# Reshaping an antibody against a PTS ascorbate transporter subunit

Our target was subunit IIB of the PTS ascorbate transporter from Aerococcus christensenii. Its binding site combined a stretch around a strand, the residues leading into a neighbouring strand, and the end of the C-terminal helix with its tail.

Target sequence: MLKIVAACGNGMGSSLMVKLKIESVCQEMGIDAHIDHMSIGDAKNVYRNYDIIICSQALLHNFSQLENIKVIGLRNLLSTEEIKEKFIENDIK

Starting antibody Fv: VH: EVQLQESGPSLVKPSQTLSLTCSVTGDSIRRGEWNWIRKFPGNKLEYMGYISYNGETSYNPSLESRISITRDTSKNQYYLQLNSVTTEDTATYFCARLSRLSRTGYWGQGTTLTVSS VL: QAVVTQESALTTSPGETVTLTCRSSTGAVTDNFYTNWVQEKPDHLFTGLIGGRNRRLPGVPARFSGSLIGDKAALTITGAQTEDEAIYFCALLYSKRWVFGGGTKLTVL

Every structure and outcome here is a model's prediction, untested by experiment. I'll number each chain sequentially and call antibody residues heavy or light; the rest are the target's.

At the start, the heavy chain met I88 through I92 and reached across to I52 and K70, while the light chain faced R48, D51 and N68. Each variant was compared with the working design, meaning the best one so far.

## 1. Light R53G

We begin with light R53G, which ranked about level with the starting design. In CDR-L2, the arginine had formed a salt bridge with D51 and hydrogen-bonded to the Y50 backbone; glycine made no steady contact. New interactions elsewhere, including a salt bridge from light D31 to K3, may have compensated. The working design stayed unchanged.

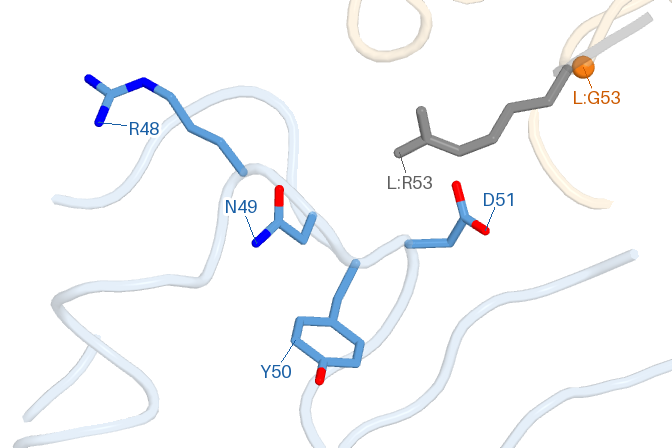
Light R53G beside R48, Y50 and D51, with the old side chain gray, the new one orange and target residues blue. Only one of the repeated predictions is pictured each time, with dashes for its possible hydrogen bonds; the text goes by what most predictions agree on, which may be fewer bonds.

## 2. Heavy S102F, light R53K and light L57F

Together, heavy S102F, light R53K and light L57F were predicted to bind worse. The phenylalanine in CDR-H3 lay against L2, whereas serine had touched D91. The lysine kept the D51 salt bridge but lost the Y50 backbone bond, and light position 57 stayed out of contact. No single substitution could be blamed, and none was kept.

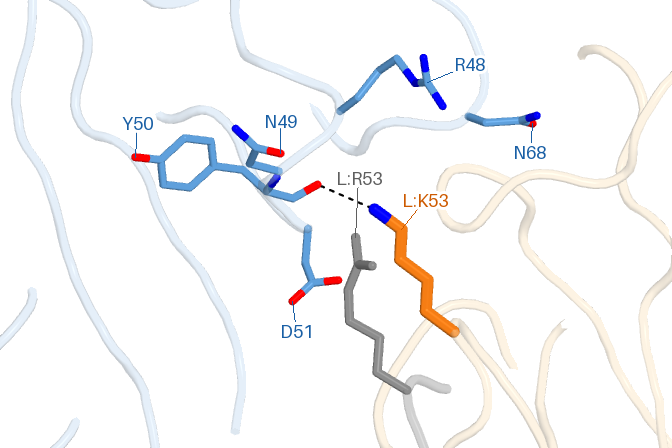
Light R53K near R48, Y50, D51 and N68.

## 3. Light L93W

With light L93W, the ranking fell far lower. The CDR-L3 leucine had rested against N68, and the tryptophan variant had no reliable docked structure. Perhaps the large indole ring could not fit there, so leucine stayed.

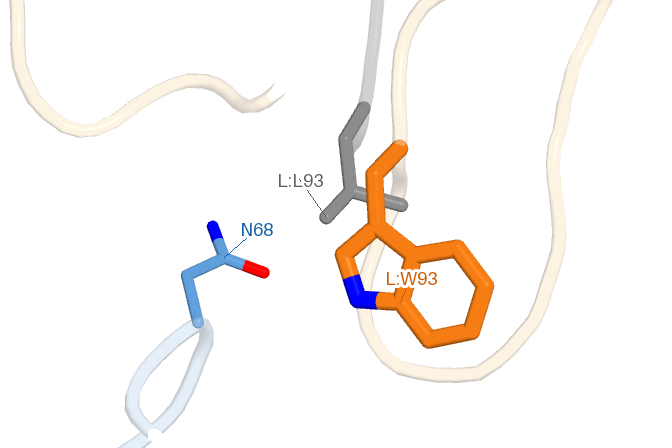
Light L93W beside N68.

## 4. Heavy S102G, light N32G and light R53K

The combination of heavy S102G, light N32G and light R53K ranked far lower. The original residues had touched D91, R48 and D51, respectively. Glycines remove side chains and can loosen loops, but without a trustworthy model of the complex, the cause remained open. The variant was dropped.

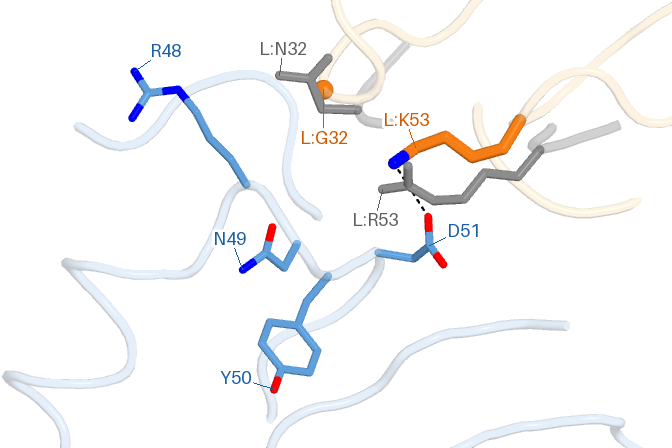
Light R53K and light N32G near R48, Y50 and D51.

## 5. Heavy R30G, R31D and R100N

Predicted binding was far worse for heavy R30G, R31D and R100N. In CDR-H1, heavy R30 had grazed E89 and heavy R31 had leaned on I88, while heavy R100 in CDR-H3 sat near the similarly charged K70. No convincing arrangement emerged. Losing positive charge and adding an acid near E89 and D91 may have hurt, and the arginines stayed.

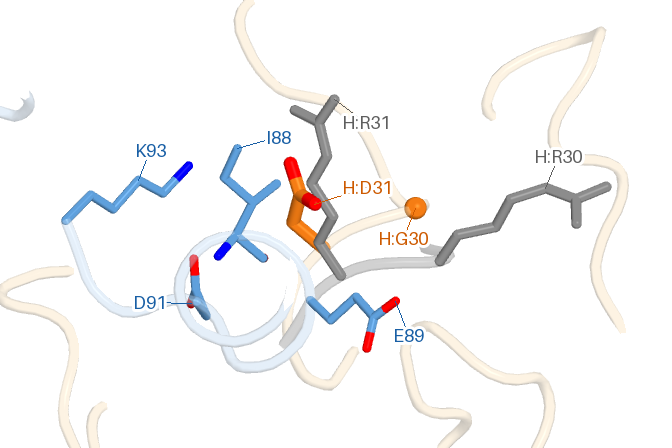
Heavy R31D and heavy R30G near I88, E89 and D91.

## 6. Heavy R100H, light Y34N and light Y94N

Next came heavy R100H, light Y34N and light Y94N, which ranked far lower and were discarded. Light Y34 in CDR-L1 had both packed against D51 and hydrogen-bonded to it, whereas light Y94 only brushed N68. Asparagine lacks tyrosine's reach and flat surface, a plausible cost, though the variant's placement was too uncertain to tell.

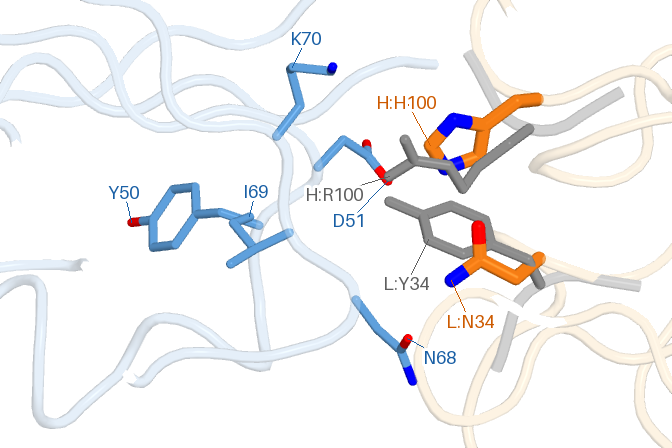
Light Y34N and heavy R100H near D51, N68 and K70, with the variant laid onto the earlier design's pose.

## 7. Heavy Y53R, R100Y and S102L

A variant carrying heavy Y53R, R100Y and S102L was predicted to bind far worse. In CDR-H2, heavy Y53 had supplied packing and hydrogen bonds to E89 and N90. Arginine might seem a good partner for E89, but with the accompanying CDR-H3 changes, the antibody found no dependable position. The working design stood.

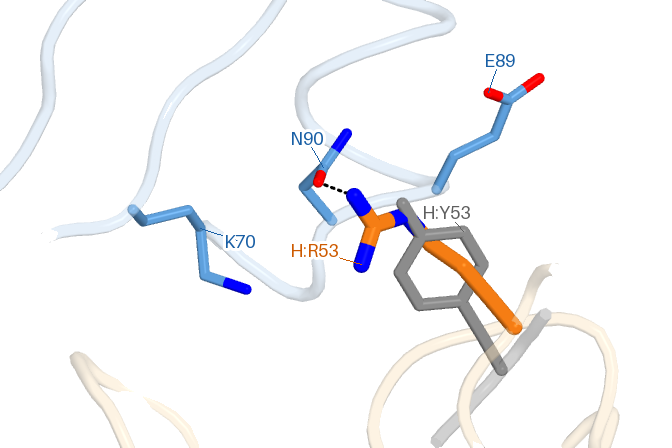
Heavy Y53R near K70, E89 and N90.

## 8. Heavy G32L

Heavy G32L alone sent the ranking far lower. This CDR-H1 glycine had made a backbone-to-backbone hydrogen bond with E89; with leucine, the docking was unresolved. Such a close approach probably left little room for a side chain, or needed a backbone shape that favors glycine. Glycine was retained.

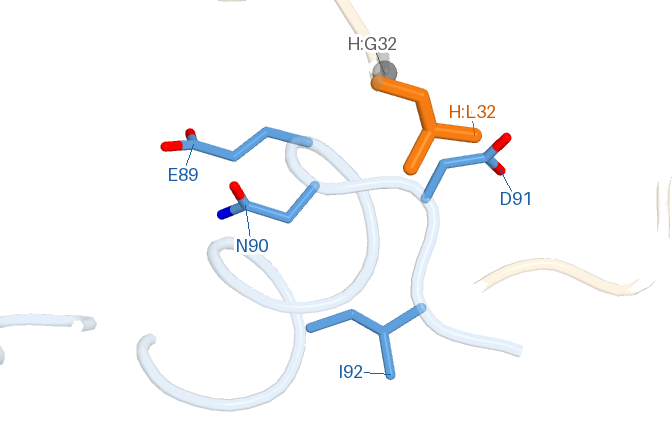
Heavy G32L near E89, N90 and D91, with the variant laid onto the earlier design's pose.

## 9. Heavy R31Y

Heavy R31Y was predicted to bind worse. Tyrosine kept the arginine's contact with I88 and added one with E89, but next door, heavy G32 lost its backbone bond. The extra packing apparently did not make up for that bond or for the lost positive charge, so arginine remained.

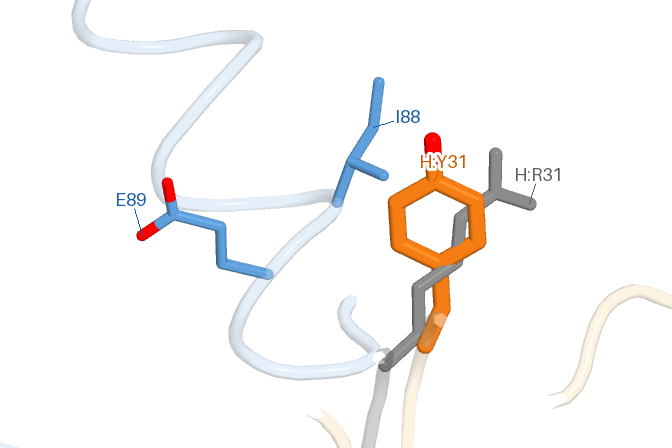
Heavy R31Y beside I88 and E89.

## 10. Heavy S102G

On its own, heavy S102G ranked lower and was set aside. Serine had nestled against D91, while glycine had no lasting contact. Heavy L101 also lost I92, and the light chain's contacts rearranged around D51. The small serine may have helped seat CDR-H3.

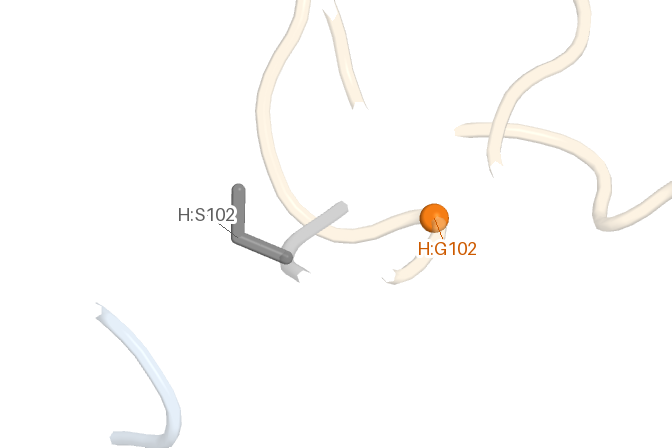
Heavy S102G, with the old binder laid onto the new pose and no target residue close enough to draw.

## 11. Heavy N54D

Heavy N54D left predicted binding about the same. Neither residue at this CDR-H2 position consistently touched the target, which probably explains the indifference. A salt bridge appeared between light D31 and K3, but the starting sequence remained the working design.

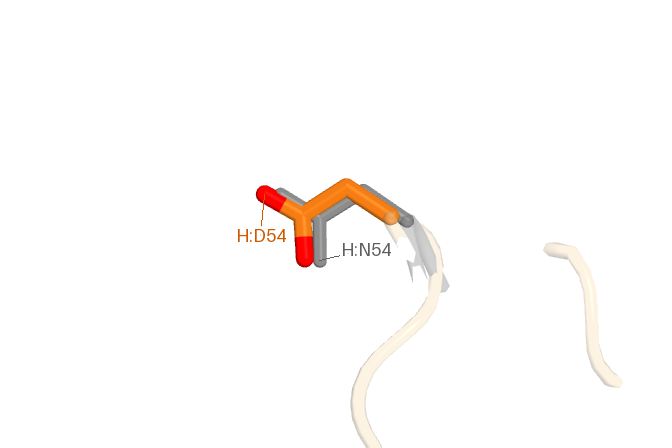
Heavy N54D, with no target residue close enough to draw.

## 12. Heavy L101V, light T30A and light R53K

Heavy L101V, light T30A and light R53K together ranked higher and became the working design. The shorter valine in CDR-H3 kept leucine's packing against I52, K70 and I92, but not D51. The lysine held the Y50 backbone bond without the D51 salt bridge, and light position 30 remained out of contact.

Nearby, light Y34 shifted its hydrogen bond to the D51 backbone and gained packing against I69, while light D31 met R48. That suggested a resettled interface, though this comparison could not apportion credit.

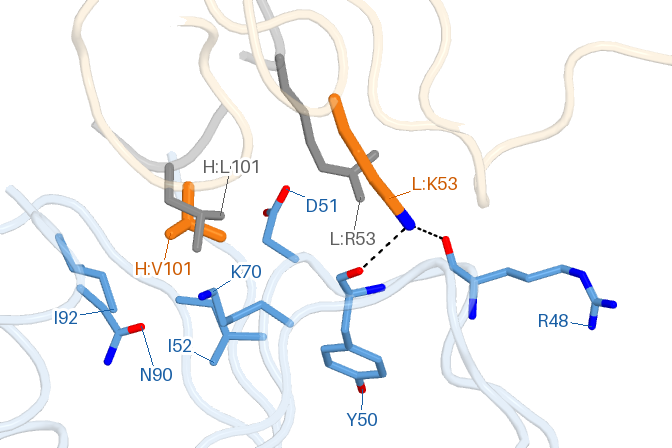
Heavy L101V and light R53K among Y50, D51, I52, K70 and I92.

## 13. Heavy G32D, light Y34F and light Y94H

Against the new working design, heavy G32D, light Y34F and light Y94H were predicted to bind far worse. No credible complex resulted. Aspartate put an acid where glycine had bonded to E89, and phenylalanine lacked the hydroxyl that light Y34 had offered the D51 and K70 backbones. Either could have mattered; light Y94 had no steady contact to lose. None was carried forward.

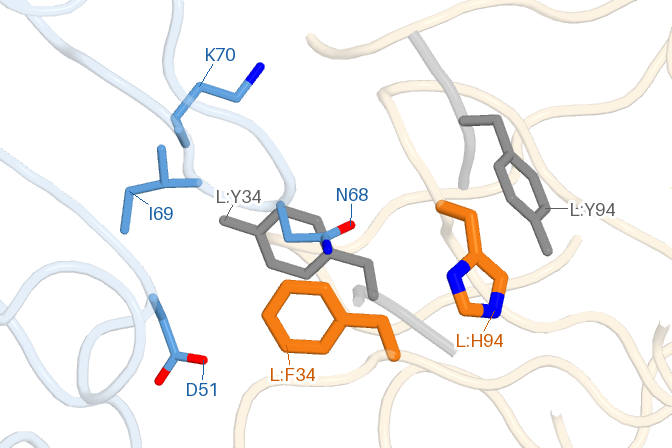
Light Y34F and light Y94H near D51, N68, I69 and K70.

## 14. Heavy V101L

Reverting with heavy V101L ranked far lower, so valine stayed. Both side chains touched I52, K70 and I92, so their own contacts did not explain the gap. With leucine, however, light Y34 lost its I69 packing and K70 backbone bond, and light D31 left R48, even as light K53 bridged to D51. Valine mattered in this background, perhaps because its compactness let the light chain settle.

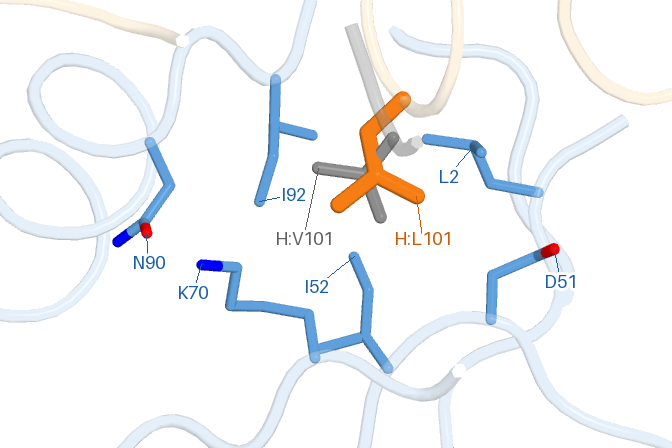
Heavy V101L among D51, I52, K70 and I92.

## 15. Light N32G

Light N32G was predicted to bind better and was kept. By now this CDR-L1 asparagine only skimmed Y47, R48 and N68, and glycine still skimmed R48 and N68. Light D31 lost its R48 packing, but the light Y34 backbone bonded to N68, light K53 packed against Y50, and heavy V101 reached D51.

Removing a marginal side chain may have allowed a closer fit. The same substitution had appeared in variant 4, with different companions and with leucine at heavy position 101.

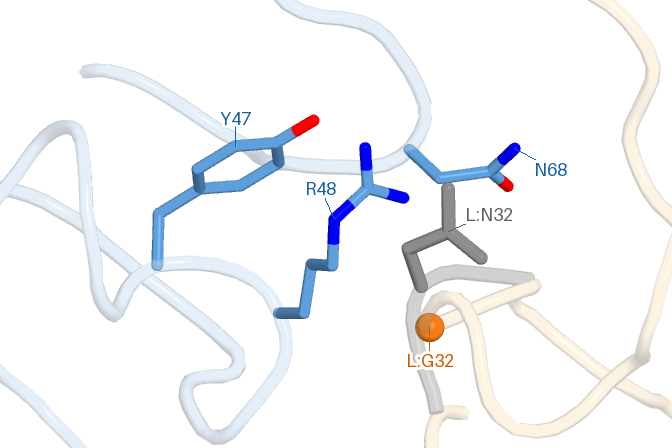
Light N32G near Y47, R48 and N68.

## What the predictions favor

The best design carried heavy L101V with light T30A, N32G and R53K. It ranked far higher than the start and had a confidently predicted interface.

Final design: VH: EVQLQESGPSLVKPSQTLSLTCSVTGDSIRRGEWNWIRKFPGNKLEYMGYISYNGETSYNPSLESRISITRDTSKNQYYLQLNSVTTEDTATYFCARLSRVSRTGYWGQGTTLTVSS VL: QAVVTQESALTTSPGETVTLTCRSSTGAVADGFYTNWVQEKPDHLFTGLIGGKNRRLPGVPARFSGSLIGDKAALTITGAQTEDEAIYFCALLYSKRWVFGGGTKLTVL

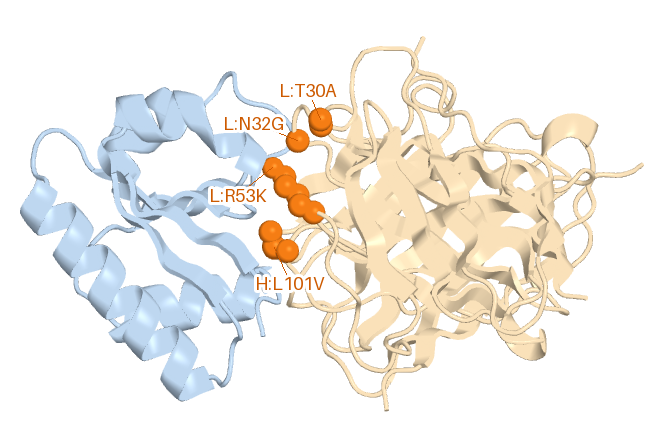
The whole final complex, with the target pale blue, the binder pale orange and side chains that differ from the start as orange spheres.

For the heavy chain, the predictions favored a compact hydrophobic valine at 101 against I52, K70 and I92, and a small serine at 102 beside D91. They favored glycine at heavy 32 for its backbone bond to E89, and arginine over tyrosine at heavy 31. Heavy Y53 met E89 and heavy R97 paired with D91, though neither was varied alone.

On the light side, the favored design addressed the target's backbone: light Y34 bonded to D51 and K70, and light K53 to R48, Y50 and N68. Light R55 supplied the D51 salt bridge. Glycine suited light 32 in this setting, and leucine suited light 93.

The predictions argued against added bulk at heavy 32, heavy 101 and light 93, and against stripping the side chain from heavy 102. Like charges persisted between heavy D27 and D91 and between heavy R100 and K70, with no isolated test of removing them. Overall, the models favored a close fit, with small residues leaving room for backbone hydrogen bonds.